# An antibody against an acid-rich cupin surface

How does an antibody grip a surface where carboxylates lie beside greasy side chains? Burying an acid without a partner is costly, while nonpolar patches need a close fit. That is the problem posed by our target, a bacterial cupin domain-containing protein.

Target sequence: MTGDRFDRVNINDAVRSPTCAHGGFGTIEFARLLDHDDVDGECNFVDLAVVPPGASIGRHRHGPDEEEYYLVLDGSGTMRRDGVEFRVRAGDLIRNAPRGEHALDNDGDTPIRLFVFEVRVTPAAAAQ

Starting antibody Fv: VH: QVQLVQSGAEVKKPGSSVKVSCEASGVKLKYLIISWVRQAPGQGLEWMGGINFHYGSANYAQKFQGRVTITADGLTSTVYMELSRLRSEDTAVYFCARMPSPLRGLPKRRSIWGQGTMVTVSA VL: DIQMTQSPSSLSASVGDRVTITCRASQSISDYLNWYQQKPGKAPSLLIFSASILQSGVPSRFSGSGSGTDFTLTISSLQPEDFATYYCQQSNKLPYTFGQGTKVEIK

Modelled complex:
Amino acid sequence: MTGDRFDRVNINDAVRSPTCAHGGFGTIEFARLLDHDDVDGECNFVDLAVVPPGASIGRHRHGPDEEEYYLVLDGSGTMRRDGVEFRVRAGDLIRNAPRGEHALDNDGDTPIRLFVFEVRVTPAAAAQ
Amino acid sequence: QVQLVQSGAEVKKPGSSVKVSCEASGVKLKYLIISWVRQAPGQGLEWMGGINFHYGSANYAQKFQGRVTITADGLTSTVYMELSRLRSEDTAVYFCARMPSPLRGLPKRRSIWGQGTMVTVSA
Amino acid sequence: DIQMTQSPSSLSASVGDRVTITCRASQSISDYLNWYQQKPGKAPSLLIFSASILQSGVPSRFSGSGSGTDFTLTISSLQPEDFATYYCQQSNKLPYTFGQGTKVEIK
């Protein structure tokens, strides 16, 4: 870590691609900021996702070693997680646990901007 | 070290399909974005498409839309590229690659390429 | 699609020569421009990313410059291992596109 040069990046400059996320409505604009090959640690990826009004990140389930975080940078919407529905807004940090299921709908009239990262969790062997 | 190892050369007839595999070692492919790039003999490089396994979606260059399908199998850490309705001009070496992130300022920038798969389309 | 045009298509040079290859994009790509080297029978190898930043392990005789639409790869003193084909590639917008290549041959 200390031996590597760290550059500052502005995620708003990232080139985004249209993506149909997990079979949701419409398309989101997505940028993979870092993939697994870009990092030394146990981070699977770091993304910027922009969910336009009426679009969604579709319902999907994580594996047992996948722990994902959403940081809402801007906008608001409705999150559905493991059968529970709740509102999200700018500043919310949301943990999507291993084996969990979730979806995010933009039922508002402004884009939701998300910073997303997923970390690798040591498998349940530590619980054995 | 991350390595991408592709399936062997293929000879195909016009009108048929080919499915080339690309297996990752040293990393789970589901955490990478993998592109397919081809190169006809004596010609330049041509990006065909790429897959984001996490979101379950692929993007294709319009030239190949409707003929190419890129899929992945997380259990075997393998990406597949299938090209249908083959023509003689599809004769090329096909590469799978992790291309560097476009975002400026990242501390690490690498590209990782498979060894290439020659596909020959002839009668 | 963003078209990438390289010049020249080929060149002949001697060891020790200064070599300059240009690449022009059909629209602004900021500095989202990569340079690759490819030797016969091999996959491309990344030399330069973000127009001007050398990939780790690339000799300092390689340099890149430019932004917007006009870009240059320079080899300050050509070495025997530098005889290859060079490609520029934009990563500003999908589909990613490559220049047609520049073959650098021994004179």
């Amino acid at each position: 870590m200390t031996g590597d040069r760290f550059d500052r990046v502005n995620i708003n400059d990232a080139v985004r691609s249209p993506t149909c996320a997990h079979g949701g409505f419409g398309t989101i604009e997505f940028a993979r900021l870092l993939d697994h090959d870009d990092v030394d640690g146990e981070c699977n990826f770091v993304d910027l996702a922009v969910v336009p009004p009426g679009a969604s990140i579709g319902r999907h389930r994580h594996g047992p070693d996948e722990e994902e975080y959403y940081l809402v940078l801007d906008g608001s919407g409705t999150m559905r997680r493991d059968g529970v529905e709740f509102r999200v807004r700018a500043g919310d940090l949301i943990r999507n646990a291993p084996r969990g299921e979730h979806a995010l709908d933009n039922d508002g009239d402004t884009p939701i901007r998300l910073f997303v990262f997923e970390v690798r969790v040591t498998p349940a062997a530590a619980a054995q | 070290q991350v390595q991408l190892v592709q399936s062997g050369a293929e000879v195909k007839k016009p009108g048929s399909s080919v499915k080339v595999s690309c297996e990752a070692s040293g990393v789970k492919l589901k955490y990478l974005i993998i592109s397919w790039v081809r190169q006809a003999p004596g010609q330049g490089l041509e990006w065909m498409g790429g897959i984001n396994f996490h979101y379950g979606s692929a993007n294709y260059a319009q030239k190949f839309q409707g003929r190419v399908t890129i899929t992945a199998d997380g259990l075997t850490s393998t990406v597949y590229m299938e090209l249908s309705r083959l023509r003689s001009e599809d004769t090329a070496v096909y590469f799978c690659a992790r291309m560097p992130s476009p975002l400026r300022g990242l501390p690490k920038r690498r590209s990782i390429w498979g060894q290439g798969t020659m596909v020959t389309v002839s009668a | 699609d963003i078209q990438m045009t390289q010049s020249p298509s080929s060149l002949s040079a001697s060891v020790g020569d200064r070599v300059t290859i240009t690449c022009r994009a059909s629209q602004s790509i900021s500095d989202y421009l990569n340079w690759y080297q490819q030797k016969p029978g091999k996959a491309p190898s990344l030399l330069i990313f973000s127009a001007s930043i050398l990939q780790s392990g690339v000799p300092s005789r390689f340099s890149g410059s430019g932004s917007g639409t006009d870009f240059t790869l320079t080899i300050s003193s050509l070495q025997p291992e530098d005889f290859a084909t060079y490609y520029c590639q934009q990563s500003n917008k999908l589909p990613y596109t490559f220049g047609q290549g520049t073959k650098v041959e021994i004179k």

Every structure and binding outcome here comes from prediction rather than experiment. H: and L: mark the antibody's heavy and light chains, each numbered sequentially; unprefixed residues are the target's. Each candidate is compared with the parent sequence, the best design so far.

## Charged contacts and the rim

Problem: H:His54 packs on Phe45 and hydrogen-bonds to Glu68, H:Arg104 grazes Val9, and H:Arg110 forms a salt bridge with Asp37. Should we worry about H:H54K, H:R104Q and H:R110F together?

Solution: Yes, predicted binding is far worse. No reliable pose emerges, so we can only suspect the loss of the histidine's fit or the arginine's charge.

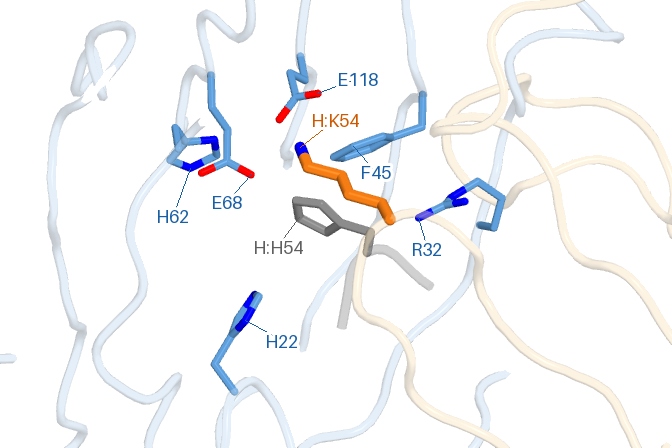
H:H54K overlaid on the earlier pose near Phe45 and Glu68, with the old side chain gray, the new orange and target residues blue. Here and below, any dashes link polar atoms that lie close in one sampled model; the description keeps to bonds found in a majority of the models.

Problem: L:Tyr32 rests on Val15 and hydrogen-bonds to the Asp13 backbone. How does L:Y32E, with H:R104A at the Val9 edge, affect affinity?

Solution: It probably lowers it. Both new residues barely reach the target, and H:Arg98 loses its salt bridge to Asp37. Making the binder more negative plausibly suits this acidic surface poorly.

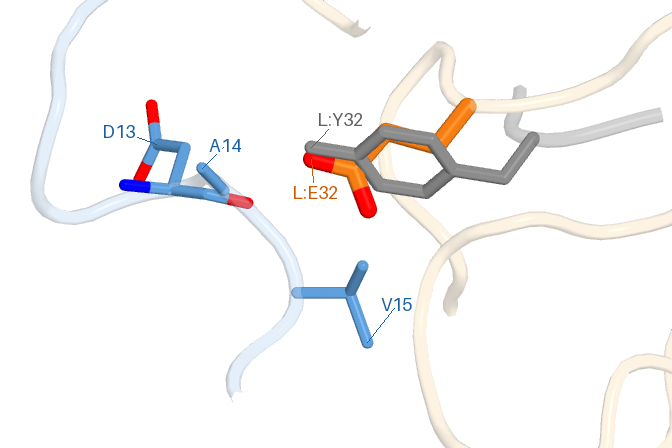
L:Y32E beside Asp13, Ala14 and Val15.

Problem: H:Val27 packs on His36. H:Tyr55 covers Thr19, Ala21, His22, Ile28 and Phe30 and hydrogen-bonds to Asp47. True or false: H:V27T with H:Y55G weakens binding.

Solution: True, as modelled. Threonine adds a hydrogen bond to His36, but glycine only brushes Cys20 and His22. Losing the ring likely outweighs that gain.

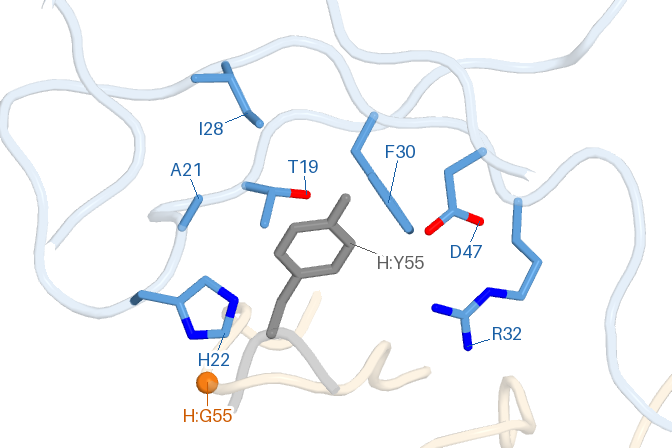
H:Y55G among Thr19, His22, Phe30 and Asp47.

Problem: H:Arg98 pairs with Asp35, Asp37 and Asp38, H:Gly105 grazes Val9, and L:Tyr32 lies on Val15. Do H:R98L, H:G105E and L:Y32R leave binding unchanged?

Solution: No, predicted binding falls steeply, with no dependable pose to inspect. Leucine cannot compensate the aspartate cluster, a likely cause.

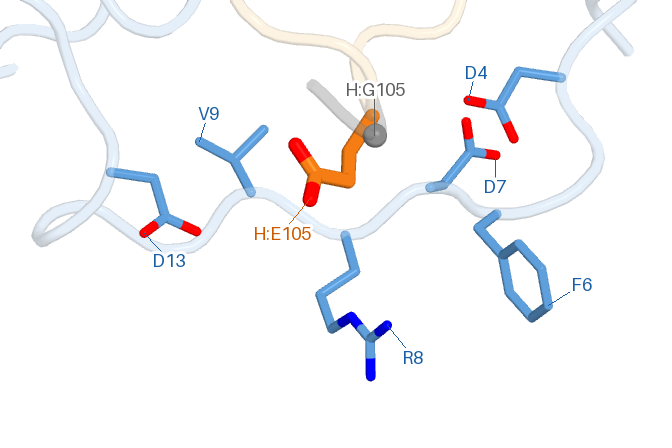
H:G105E near Asp7, Arg8 and Val9.

## Around Val15 and the target's N-terminus

Problem: H:Asn52 packs on Phe30, while H:Gly105 and L:Tyr32 still face Val9 and Val15. Can you tell whether H:N52V, H:G105Y and L:Y32H damage the interface?

Solution: They likely benefit binding, and this candidate becomes the parent sequence. Valine keeps Phe30, histidine keeps Val15, and tyrosine skims Arg8 and Val9. A nonpolar partner may suit Phe30, but the contacts hardly explain the gain.

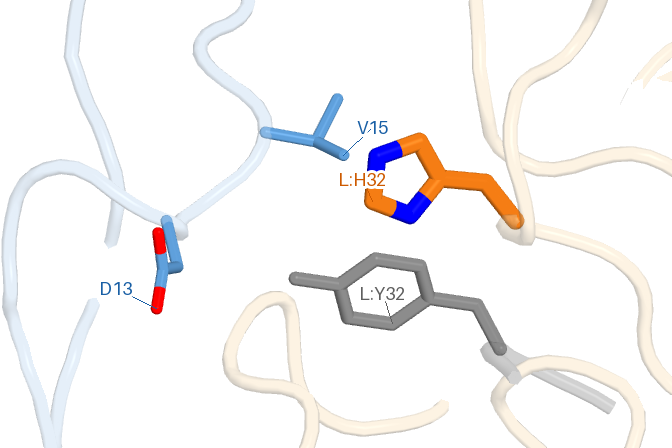
L:Y32H beside Asp13 and Val15.

Problem: H:Ser101 and H:Pro107 make no steady contact, and L:Asn92 brushes Val15. Might H:S101P, H:P107T and L:N92Y wreck binding?

Solution: No, predicted binding is about the same, so the parent sequence stays. The new proline grazes Asp38, threonine packs on Asp4 and Arg5, and tyrosine on Val15. Such peripheral contacts apparently add little.

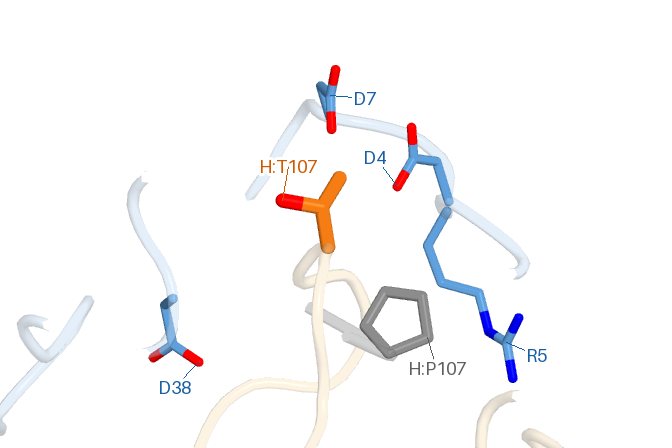
H:P107T near Asp4 and Arg5, with the old binder overlaid on the new pose.

Problem: H:Phe53 and H:Gly56 have no steady partner; H:Leu103 packs on Val9, Ala14 and Leu33. What do H:F53A, H:G56D and H:L103Q do to affinity?

Solution: They probably raise it, and all are carried forward. Glutamine packs on Ala14 and Val15 and hydrogen-bonds to the backbones of Val15 and Arg32. Satisfying exposed backbone may be the benefit, though the other changes could act indirectly, without steady contacts.

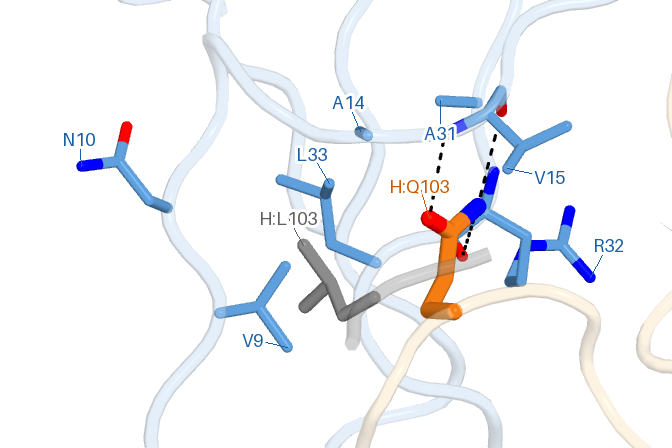
H:L103Q among Ala14, Val15 and Arg32.

Problem: H:Pro107 now touches Thr2, and H:Arg109 holds nothing steadily. True or false: the candidate with H:P107H and H:R109M binds less tightly.

Solution: False; computed binding is roughly equal, and neither is kept. Histidine packs on Arg5 and methionine grazes Asp38. This arginine's charge seems dispensable.

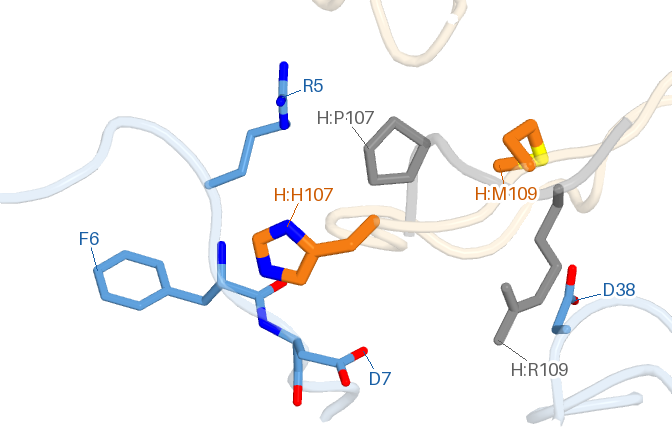
H:P107H and H:R109M near Arg5 and Asp38, with the old binder overlaid on the new pose.

## The Phe30 patch and His22

Problem: H:Tyr55 covers Thr19, Ala21, His22 and Phe30. H:Tyr105 now hydrogen-bonds to Asp7 and packs on Arg8, while H:Lys108 grazes Asp40. Is binding unchanged by H:Y55D, H:Y105F and H:K108S?

Solution: No, it is predicted to drop. Phenylalanine extends its packing to Val9, Leu33 and Leu34, and serine bonds to Asp38, but aspartate holds only His22. Uncovering Phe30 is the likely cost.

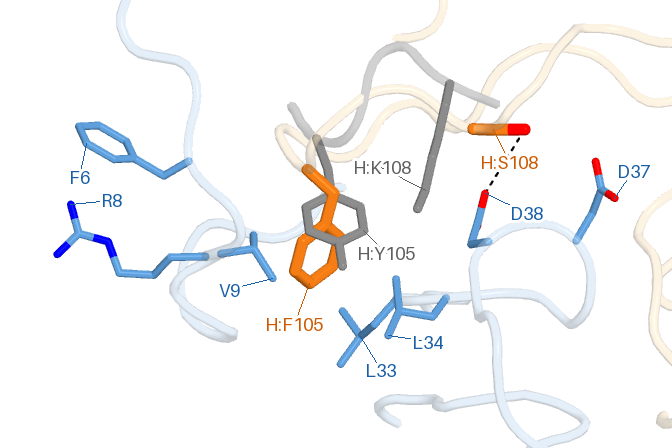
H:Y105F and H:K108S near Val9, Leu33, Leu34 and Asp38.

Problem: H:Ser57 touches Thr19 and Cys20, bonding to the latter's backbone; H:Arg109 still lacks a partner. Would you say H:S57I with H:R109A harms the interface?

Solution: No, binding likely improves, giving us a new parent sequence. Isoleucine spans Thr19, Cys20, Ala21, Ile28 and Phe30. The pose shifts, and H:Tyr55 leaves Thr19 and Ala21 and hydrogen-bonds to Asp47. Branched hydrocarbon plausibly fills this patch better than serine.

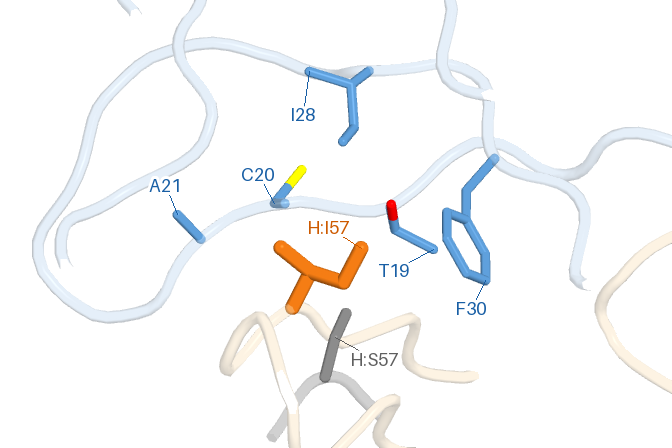
H:S57I against Thr19, Cys20, Ala21, Ile28 and Phe30.

Problem: H:Val52 packs on Phe30, H:Asp56 now grips His22 through backbone and side-chain hydrogen bonds, and H:Arg110 pairs with Asp37. Should H:V52F, H:D56N and H:R110H worry us?

Solution: Yes, predicted binding is much worse. Phenylalanine also reaches Ser17 and Thr19, but H:Ile57 loses Ile28. Asparagine keeps only part of the His22 network, and histidine touches Asp37 without a salt bridge. Crowding and lost polar contacts may both matter.

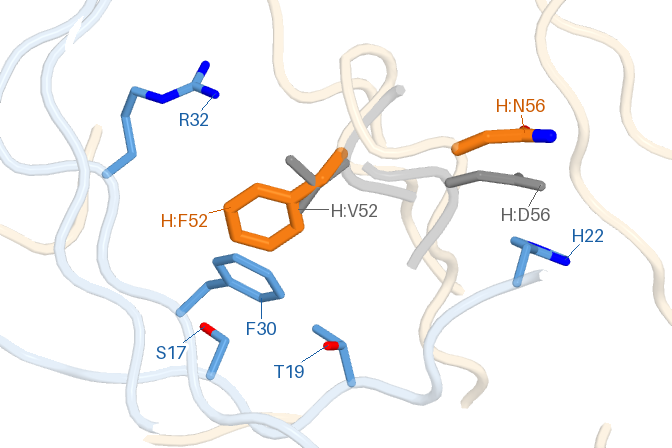
H:V52F and H:D56N near Ser17, Thr19, His22 and Phe30.

Problem: H:Leu32 grazes Arg32, and H:Asp56 bonds to His22. H:Tyr105 now packs on Phe6, Val9 and Leu33, bonding to the Leu33 backbone. How do H:L32W, H:D56A and H:Y105V change affinity?

Solution: They probably lower it sharply. Tryptophan only skims the surface, and alanine touches His22 without hydrogen bonds. Valine finds Leu34 and the Asp7 backbone but gives up Phe6 and Leu33. The weakened hold on His22 is again a suspect.

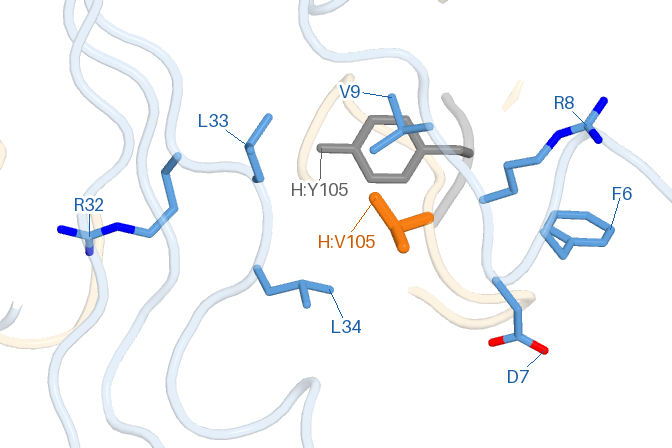
H:Y105V among Phe6, Asp7, Val9, Leu33 and Leu34.

Problem: H:Tyr55 packs on Phe30, Ile57 and His60 and bonds to Asp47. H:Ile57 covers the Thr19–Phe30 patch, and H:Pro107 rests on Asp4 and Arg5. True or false: H:Y55H, H:I57W and H:P107Y loosen binding.

Solution: True, by prediction. Histidine retains only His60, tryptophan covers much of its patch but loses Cys20, and the new tyrosine finds no steady partner. Histidine probably lacks the reach for Asp47.

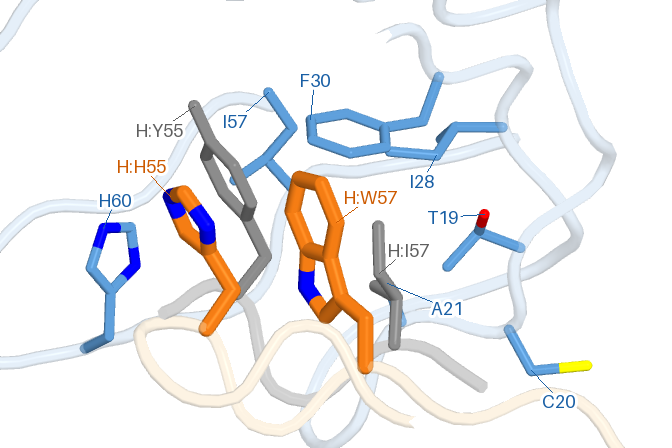
H:I57W and H:Y55H near Ile28, Phe30, Ile57 and His60.

## Phe45 and the neighboring acids

Problem: H:His54 packs on Phe45 and His60 and bonds to Glu68; H:Ile57 reaches Ile28 and Phe30, and L:His32 touches Val15. Do H:H54F, H:I57Y and L:H32M leave binding as it is?

Solution: No, modelled binding declines. Methionine keeps Val15, but phenylalanine, packing on His22 and Phe45, cannot hydrogen-bond to Glu68. Tyrosine retains only Thr19 and Cys20, suggesting a poorer fit than isoleucine.

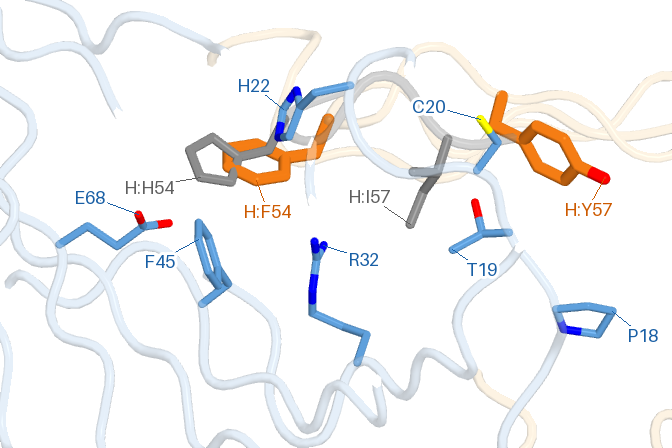
H:H54F and H:I57Y near Thr19, Cys20, Phe45 and Glu68.

Problem: H:His54 bonds to Glu68, and H:Arg98 forms salt bridges with Asp35 and Asp37. Can you tell whether H:H54F with H:R98Q damages the interface?

Solution: Yes, binding likely suffers greatly. Phenylalanine packs on Phe45, His62 and Glu118, glutamine barely reaches Asp35, and H:Lys30 loses its bridge to Glu118. Acids left without partners plausibly explain the fall.

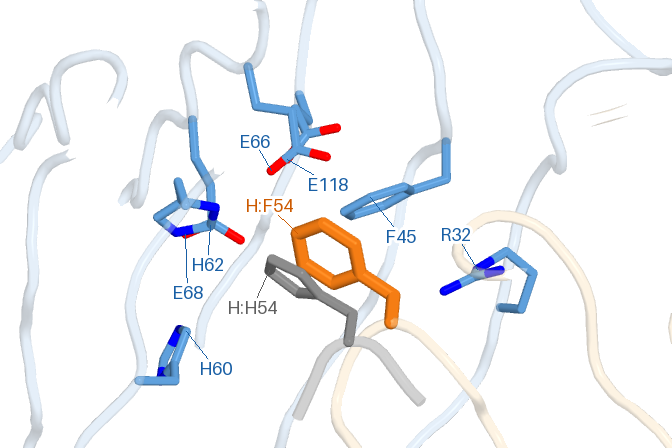
H:H54F among Phe45, His62, Glu68 and Glu118.

## What the target asks of a binder

The best design carries H:N52V, H:F53A, H:G56D, H:S57I, H:L103Q, H:G105Y, H:R109A and L:Y32H. Its modelled interface is confident, and its predicted binding is far better than the starting antibody's.

Final sequence: VH: QVQLVQSGAEVKKPGSSVKVSCEASGVKLKYLIISWVRQAPGQGLEWMGGIVAHYDIANYAQKFQGRVTITADGLTSTVYMELSRLRSEDTAVYFCARMPSPQRYLPKARSIWGQGTMVTVSA VL: DIQMTQSPSSLSASVGDRVTITCRASQSISDHLNWYQQKPGKAPSLLIFSASILQSGVPSRFSGSGSGTDFTLTISSLQPEDFATYYCQQSNKLPYTFGQGTKVEIK

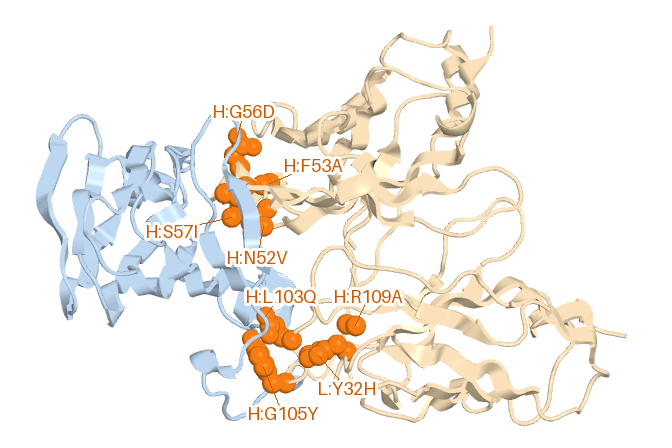
The final complex, with target pale blue, binder pale orange and changed side chains as orange spheres.

Because changes always come in groups, each position's role is an inference. The predictions favor partners for the acids: H:Arg98 and H:Arg110 at Asp35 and Asp37, H:His54 at Glu68 and H:Tyr55 at Asp47. H:Lys28 and H:Lys30, never varied, pair with Asp65, Glu66 and Glu118.

Around Phe30 they favor branched hydrocarbons, H:Val52 and H:Ile57, beside the H:Tyr55 ring. H:Asp56 hydrogen-bonds to His22, while H:Gln103 and H:Tyr105 combine packing with bonds to the target's backbone. H:Pro107 and position H:109 appear more tolerant.

The predictions argue against large aromatics at H:52 or H:57, a smaller side chain at H:55, and replacing residues that hold His22 or satisfy the buried acids.